# Nanobody substitutions against a BlaI/MecI/CopY family regulator

A surface that mixes carboxylates, lysines and hydrophobic side chains poses an awkward problem: a binder must cover the oily parts without leaving polar groups buried and unpaired. The target here, a BlaI/MecI/CopY family transcriptional regulator from Bacillota, presented such a surface across several helices and loops. All structures and outcomes below came from comparing computer-predicted complexes, and none was measured.

Target sequence: MEKMTDVELQIMDCIWSIGTDVSPSQVLTLLNECFQRGWTLQTLSTYMLRMAGKGYLTYQRKGRVSVYHPLITKDAYFEQTAVDYSKIWGKGVLKRMAAALIKENELSKDDIQDLKDYLDEFDSMGH

Starting nanobody: EVQLVESGGGVVQPGGSLRLSCVASRINLRRYDMAWYRQTPGNQRDWLATINRDGNIFYADSVKGRFTVSRDNAKNTVYLQMNSLRPEDTALYYCRDNNRGYWGQGTLVTVSS

In silico complex, binder last:
């Protein structure tokens, strides 16, 4: 999958925060609140239509507005990104990323415990 | 696999309050972004609110100031506190796992005199 640009990822993050059945006006509200963009609805709608052409979204007309649906989930996108990085940096990439974040105080004790719990749950599910 | 069960719906007078619950099974809610929607017959589901796994909260303009979303990770539950209810809030209310796309079955809220 082609990587999203920073702008596309900001738009997709707003779409993923809403979920599905997404209108450009809802996205505009979140985009302005979260990323301080001064876009018009027309500018955003143009981006979203282009993103549909790239396969990130599908849409249908509902009267005078378009309703969009993401074609990839947030988790699926980031999981594929992690897999792509592991092909470049090897399977040790997770340990190296965790170590770097700990060194920079970007992981709390609660974050570390949550990761441990997640891994334990995965093992208990027969993986 | 994942099961989301909403509860707390019922009949309430205008101006009243209700608290909806969404209990999850087979996932740890702390790791997922959860949303509330509502739907009236013949219409699209309307997004109401999202609570992200990192604690960020977003509301649709139509409910901002009246509805509050929260989560209790120990009970694996997301809540929607609905205050100052209006007849227009009558709908079937759903919770959704926004990361994987799972929906609950819904709980009915009726606001009438």

Numbering runs sequentially along each chain, without an antibody scheme. Each trial altered the nanobody and was compared with the best version so far, called the working design.

## Trial 1: threonine 50 to asparagine, asparagine 99 to histidine

Thr50 in CDR2 lay against target Ser17 and hydrogen-bonded to its backbone, while Asn99 in CDR3 did likewise with target Asp75, though not specifically through that residue's backbone. The predicted outcome was a large loss of affinity. No reliable binding pose emerged. Both replacements were polar but differently shaped, so either might have spoiled a hydrogen bond.

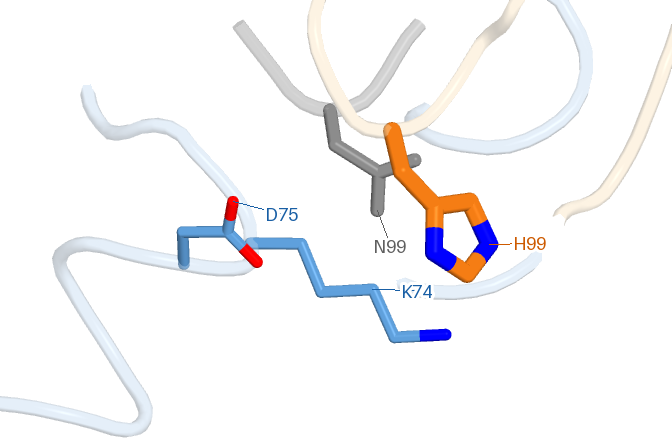
Asparagine 99 to histidine beside target Lys74 and Asp75, with the old side chain gray, the new one orange and target residues blue. Each close-up shows one of several predicted models, with close polar atoms joined by dashes; the text follows the consensus of the predictions, so the two can differ.

## Trial 2: arginine 31 to tyrosine, asparagine 99 to phenylalanine

Arg31 in CDR1 formed salt bridges with target Asp114 and Glu121 and rested on target Tyr118; Asn99 contacted target Asp75. The binder bearing both aromatics was predicted to engage the target far less tightly than the working design. The model found no convincing complex. Phenylalanine cannot donate a side-chain hydrogen bond and tyrosine lacks arginine's charge, but this trial could not separate the two effects.

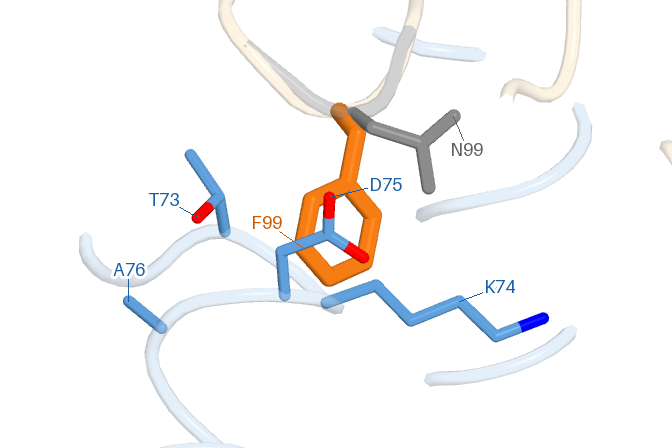
Asparagine 99 to phenylalanine, overlaid on the earlier pose, with target Thr73, Lys74, Asp75 and Ala76.

## Trial 3: threonine 50 to isoleucine

Thr50, the backbone partner of target Ser17, was changed alone. The calculations indicated that isoleucine strongly disfavored complex formation, leaving no dependable pose. Isoleucine keeps threonine's branching but adds bulk and removes the hydroxyl. Together with the asparagine result, this suggested a need for a compact, precisely placed hydroxyl.

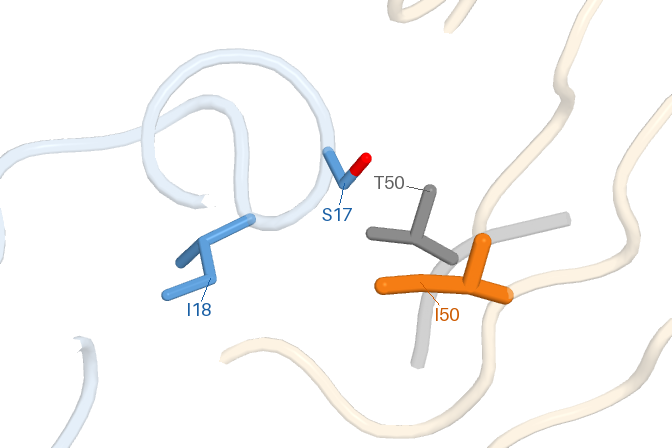
Threonine 50 to isoleucine near target Ser17 and Ile18.

## Trial 4: asparagine 52 to lysine, aspartate 54 to serine, phenylalanine 58 to leucine

In CDR2, Asn52 grazed target Ser17, Asp54 had no consistent partner, and Phe58 covered target Ser17, Leu30 and Cys34. With these substitutions, the binder ended up binding better in the model and became the working design.

Lys52 formed a salt bridge with target Asp13, despite sitting near the like-charged target Lys74. Ser54 made no lasting contact, and Leu58 retained only target Leu30. The new ion pair was a plausible cause, although none of the three changes was isolated here.

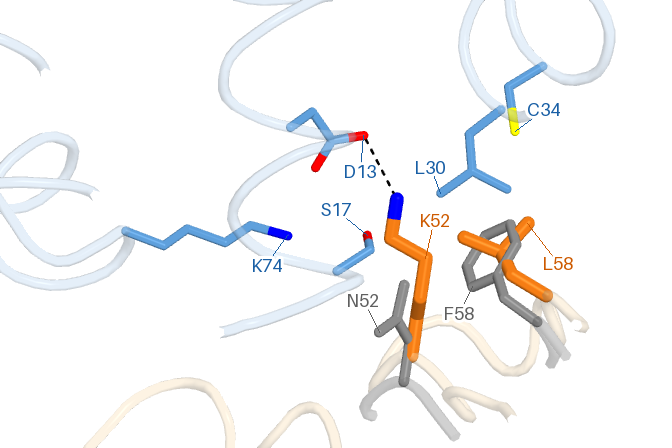
Phenylalanine 58 to leucine and asparagine 52 to lysine, with target Asp13, Ser17, Leu30, Cys34 and Lys74.

## Trial 5: arginine 31 to tyrosine

Arg31 still paired with target Asp114 and Glu121 and leaned on target Tyr118. For the tyrosine variant, the interface was predicted to bind better, and the substitution was kept.

Tyr31 packed against target Asp114. Elsewhere, Lys52 gained a hydrogen bond to target Ser17 and Arg96 gained one to the backbone of target Gly19, while Arg53 lost its salt bridge to target Asp75. Exposed salt bridges often contribute little, so the ring may have allowed a better overall fit. In hindsight, Phe99 was the likelier problem in trial 2, although the background differed.

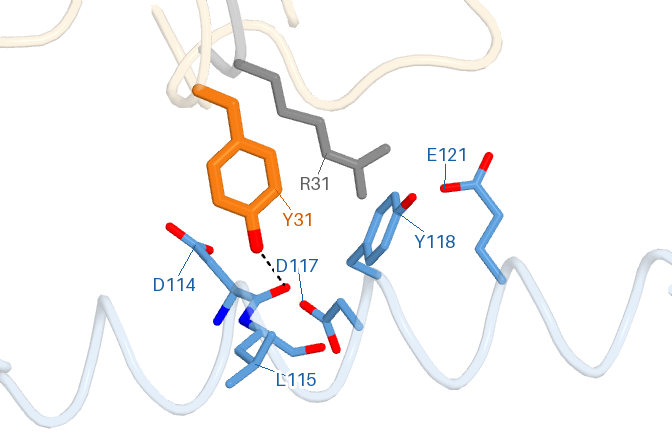
Arginine 31 to tyrosine beside target Asp114, Leu115, Asp117, Tyr118 and Glu121.

## Trial 6: arginine 96 to glutamine, arginine 100 to alanine

In CDR3, Arg96 lay on target Gly19 and hydrogen-bonded to its backbone, and Arg100 formed a salt bridge with target Asp75. The prediction was a large drop in affinity.

Gln96 only brushed target Gly19, and Ala100 scarcely reached target Thr73 and Asp75. Asn98 also lost its bond to the target Ser17 backbone, and framework Trp103 left target Thr20. Shortening and neutralizing both side chains probably loosened the whole loop's hold.

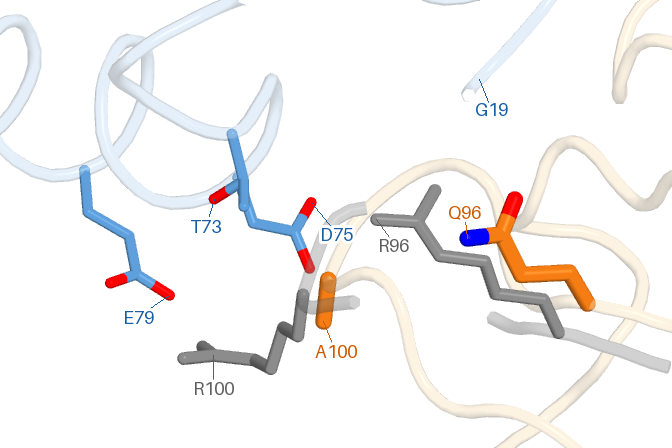
Arginine 100 to alanine and arginine 96 to glutamine, with target Gly19, Thr73, Asp75 and Glu79.

## Trial 7: asparagine 98 to leucine, arginine 100 to histidine

Asn98 hydrogen-bonded to the backbone of target Trp16 and Ser17, while Arg100 paired with target Asp75. The binder carrying these substitutions was expected to engage about as tightly as the working design, which stayed unchanged.

Leu98 packed on target Ser17 and His100 found no regular partner, but Arg53 recovered its salt bridge to target Asp75. New packing and a stand-in arginine may have offset the losses.

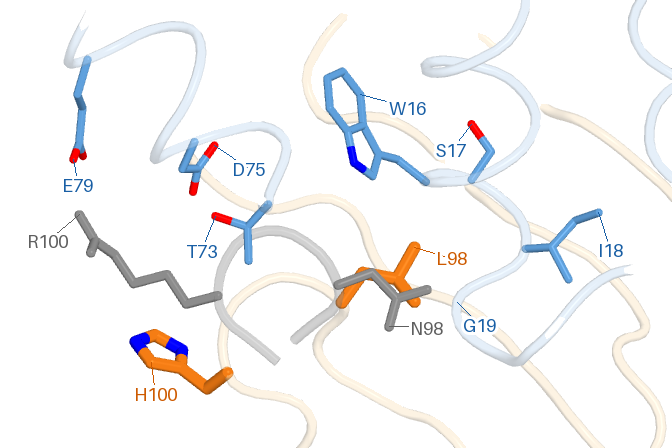
Asparagine 98 to leucine and arginine 100 to histidine, with target Trp16 through Gly19, Thr73, Asp75 and Glu79.

## Trial 8: aspartate 33 to proline, lysine 52 to arginine

Asp33 in CDR1 paired with target Lys74 while lying near target Asp13. Lys52 had the opposite charge pairing, plus its hydrogen bond to target Ser17. The calculations indicated that these substitutions heavily disfavored the complex.

Pro33 made no sustained contact. Arg52 kept the salt bridge to target Asp13 but lost the hydrogen bond. The pair may have disrupted a network of alternating charges, and proline could also have distorted CDR1.

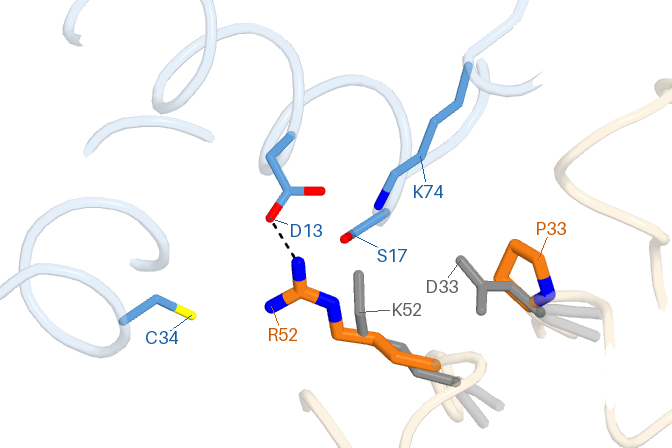
Lysine 52 to arginine and aspartate 33 to proline, with target Asp13, Ser17, Cys34 and Lys74.

## Trial 9: aspartate 33 to glycine, asparagine 98 to isoleucine

Asp33 bridged to target Lys74, and Asn98 bonded to the backbone of target Trp16 and Ser17. The binder ended up with much worse predicted binding and no trustworthy pose. Because leucine had been tolerated at position 98, suspicion fell on losing Asp33, though isoleucine's branching could also have mattered.

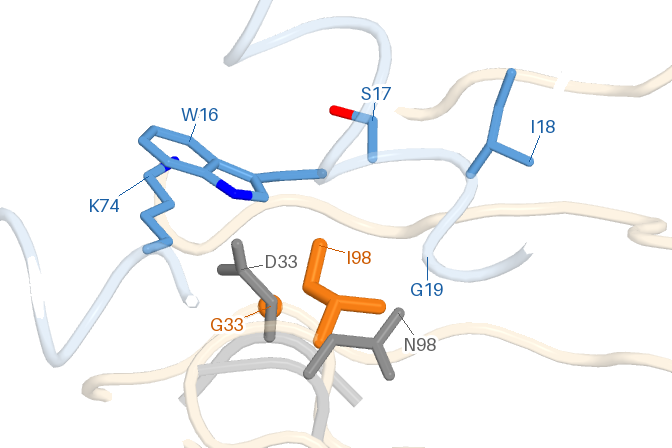
Asparagine 98 to isoleucine and aspartate 33 to glycine, with target Trp16 through Gly19 and Lys74.

## Trial 10: arginine 96 to isoleucine, asparagine 99 to aspartate

Arg96 contacted target Gly19, and Asn99 held target Asp75 through both backbone and side-chain hydrogen bonds. For this variant, the modelled interface bound worse.

Ile96 lost touch with the target. Asp99 packed along target Thr73, Lys74 and Asp75 and bonded to the backbone there, but it placed a negative charge beside target Asp75. That repulsion and the missing arginine could each have contributed.

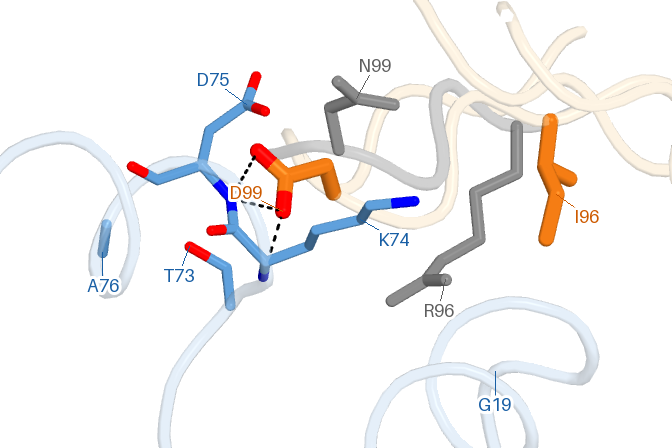
Asparagine 99 to aspartate and arginine 96 to isoleucine, with target Gly19 and Thr73 through Ala76.

## Trial 11: asparagine 99 to methionine

Asn99, packed against and hydrogen-bonded to target Asp75, was replaced alone. The predicted outcome was a loss of affinity.

Met99 kept only the backbone-to-backbone bond, and Lys52 lost its hydrogen bond to target Ser17. A small neutral amide apparently suited this spot, consistent with the histidine, phenylalanine and aspartate variants.

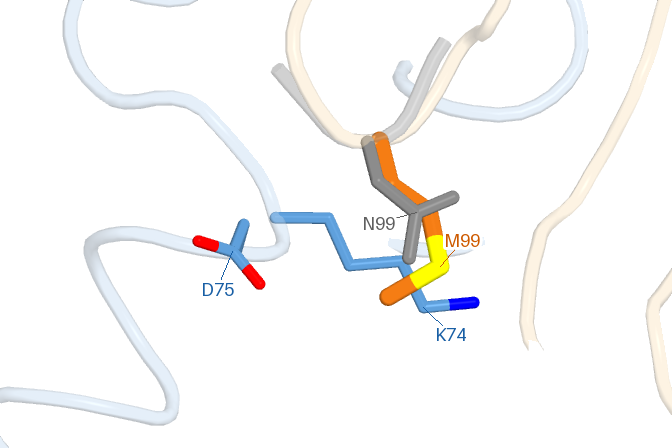
Asparagine 99 to methionine next to target Lys74 and Asp75.

## Trial 12: asparagine 56 to isoleucine, leucine 58 to phenylalanine

Asn56 in CDR2 had no stable contact, while Leu58 by now touched target Leu30 and Cys34. The binder bearing both substitutions was predicted to engage more tightly and became the working design.

Ile56 lightly touched target Cys34, and the restored Phe58 spanned target Ser17, Leu30 and Cys34. Fuller coverage of this largely hydrophobic patch probably helped, though the credit could not be divided.

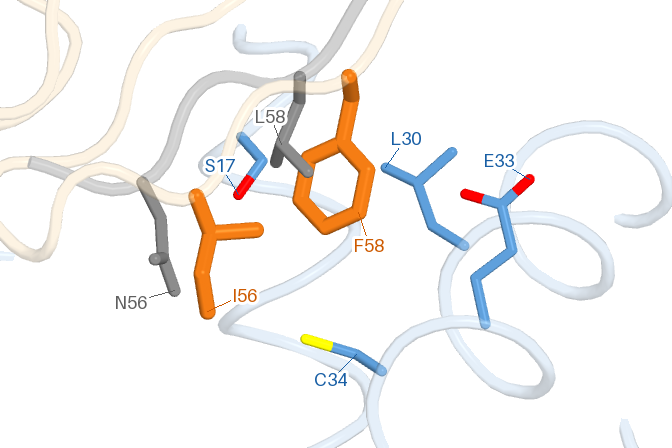
Leucine 58 to phenylalanine and asparagine 56 to isoleucine, with target Ser17, Leu30, Glu33 and Cys34.

## Trial 13: asparagine 28 to leucine, leucine 29 to valine, phenylalanine 58 to leucine

Asn28 and Leu29 in CDR1 made no persistent contacts; Phe58 covered target Ser17, Leu30 and Cys34. The calculations indicated that the combination disfavored complex formation.

Leu28 reached target Asp114, Val29 stayed clear, and Leu58 gave up target Ser17. Reduced packing at position 58 was one possible cause, and a hydrocarbon beside a carboxylate likely offered little in return.

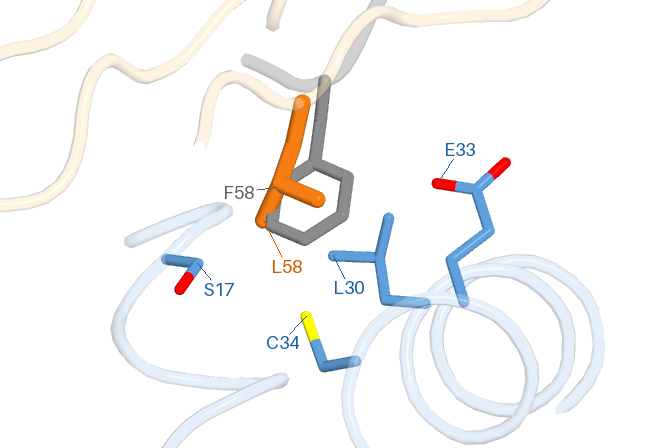
Phenylalanine 58 to leucine, with target Ser17, Leu30, Glu33 and Cys34.

## Trial 14: asparagine 28 to leucine, tyrosine 32 to histidine, phenylalanine 58 to leucine

Asn28 had no partner, Tyr32 in CDR1 skimmed target Asp75, and Phe58 filled its patch around target Leu30. This binder ended up binding far worse in the prediction.

Leu28 grazed target Glu121, His32 still skimmed target Asp75, and Leu58 held only target Leu30. Arg30 and Tyr31 also lost their polar links to target Asp111, suggesting that CDR1 shifted while the CDR2 packing thinned.

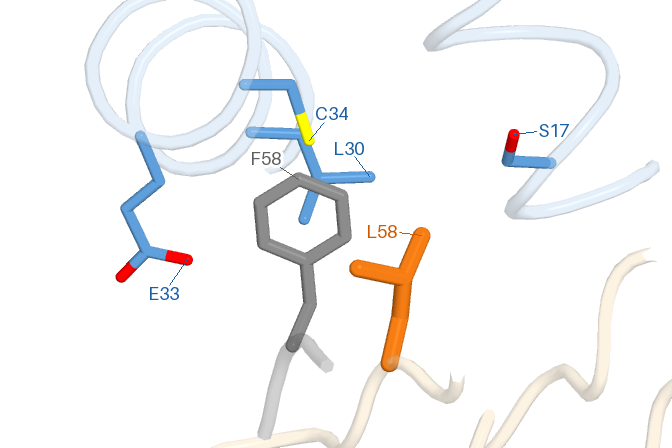
Phenylalanine 58 to leucine in this variant, beside target Ser17, Leu30, Glu33 and Cys34.

## Trial 15: lysine 52 to alanine

Lys52 paired with target Asp13 and hydrogen-bonded to target Ser17. For the alanine variant, the interface was computed to bind worse.

Ala52 made no steady contact, and Asp33 switched from target Lys74 to target Ser17. This single substitution supported a real role for lysine, perhaps both as a salt-bridge partner and in holding the neighboring charges in place.

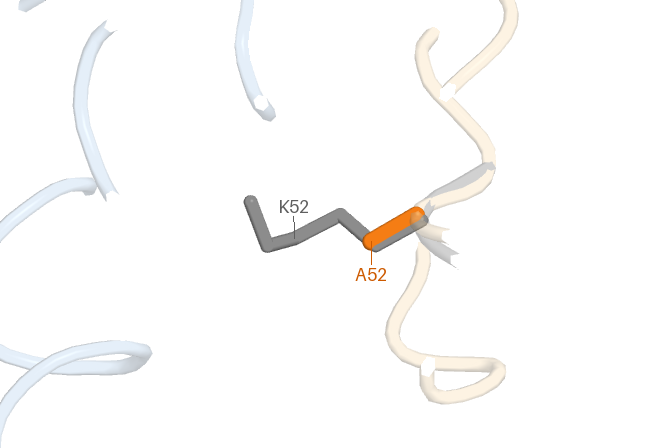
Lysine 52 to alanine, with the old binder overlaid on the new pose and no target residue near enough to draw.

## Trial 16: tyrosine 31 to glycine, arginine 96 to lysine, asparagine 99 to leucine

Tyr31 now packed on target Asp111 and Asp114 and hydrogen-bonded to the former. Arg96 rested on target Gly19, and Asn99 bonded to target Lys74 and Asp75. The predicted outcome was a steep loss of affinity, with no credible pose. Removing both the ring and the amide probably cost too much, so little could be learned about lysine at 96.

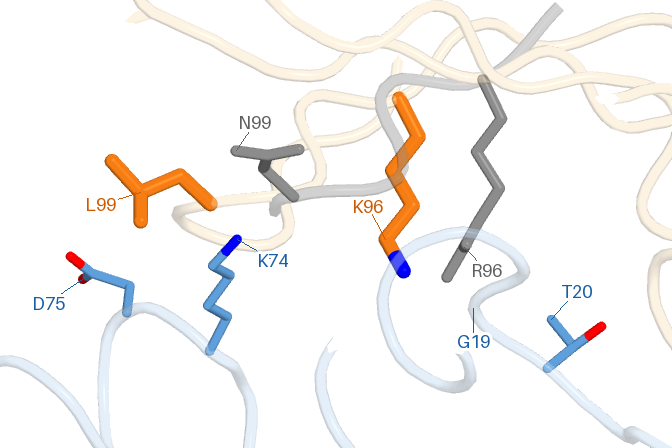
Asparagine 99 to leucine and arginine 96 to lysine, with target Gly19, Thr20, Lys74 and Asp75.

## Trial 17: asparagine 28 to leucine, tyrosine 32 to histidine

Asn28 lacked a partner and Tyr32 only brushed target Asp75. The binder bearing these substitutions was expected to engage less tightly than the working design.

Leu28 grazed target Asp114, His32 brushed target Asp75, and framework Gln44 lost its hydrogen bond to target Lys62. These small changes did not clearly explain the decline. However, trial 14 differed only by having Leu58 and fared worse still, which supported phenylalanine there.

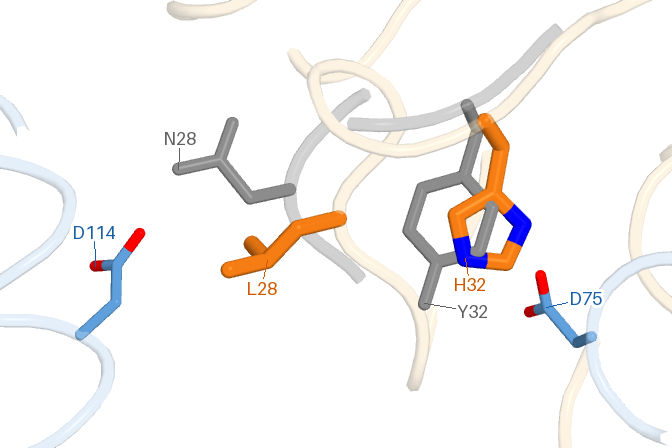
Asparagine 28 to leucine and tyrosine 32 to histidine, with target Asp75 and Asp114.

## Trial 18: tyrosine 31 to phenylalanine, aspartate 33 to asparagine, arginine 96 to alanine

Tyr31 hydrogen-bonded to target Asp111, Asp33 paired with target Lys74, and Arg96 lay on target Gly19. The calculations indicated that these substitutions strongly disfavored the complex, and no well-defined pose remained. A hydroxyl, a negative charge and a long basic side chain disappeared together, so no single loss could be blamed.

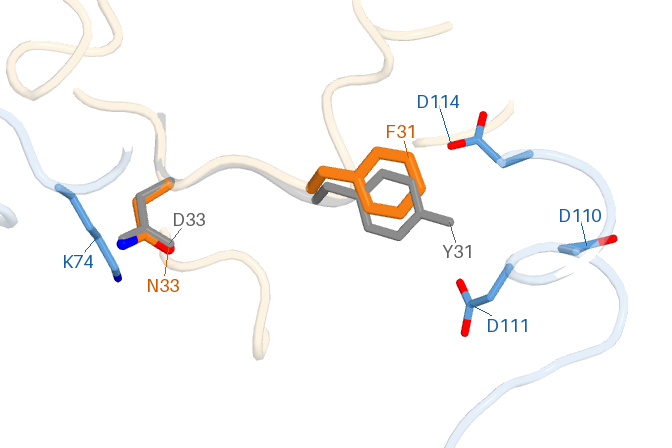
Tyrosine 31 to phenylalanine and aspartate 33 to asparagine, overlaid on the earlier pose, with target Lys74, Asp110, Asp111 and Asp114.

## The resulting design

The overall best came from trial 12 and differed from the start at Tyr31, Lys52, Ser54 and Ile56. It was predicted to bind far better than the starting nanobody, although its modelled interface was only moderately certain.

Final nanobody: EVQLVESGGGVVQPGGSLRLSCVASRINLRYYDMAWYRQTPGNQRDWLATIKRSGIIFYADSVKGRFTVSRDNAKNTVYLQMNSLRPEDTALYYCRDNNRGYWGQGTLVTVSS

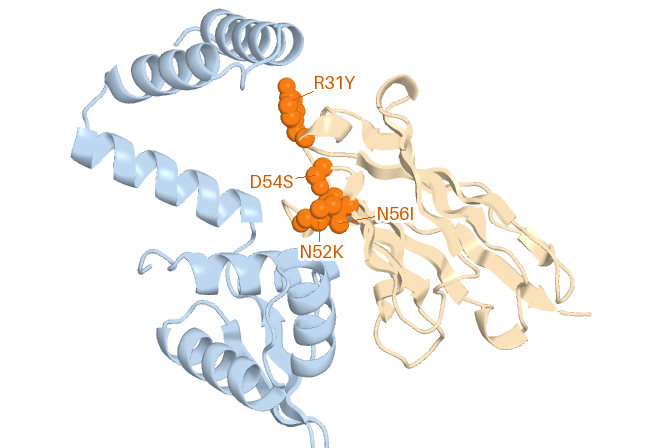
The final complex, with the target pale blue, the binder pale orange and side chains differing from the start as orange spheres.

## What this target wanted from a binder

The predictions favored small polar side chains at two spots: Thr50 against the backbone of target Ser17, and Asn99 against target Lys74 and Asp75. They also favored Lys52 facing target Asp13, and aromatics at Tyr31, over target Asp111 and Asp114, and Phe58, over target Ser17, Leu30 and Cys34. Framework Tyr37, Trp47 and Trp103 contacted target Ile18 or Thr20 but were never varied.

Asp33 and Arg96 looked worth keeping, since every variant that replaced either lost predicted affinity, though neither was changed alone. Positions 98 and 100 tolerated one paired replacement. The predictions argued against larger or hydrophobic residues at 50 and 99, shrinking 52 or 58 and, less certainly, placing an acid beside target Asp75.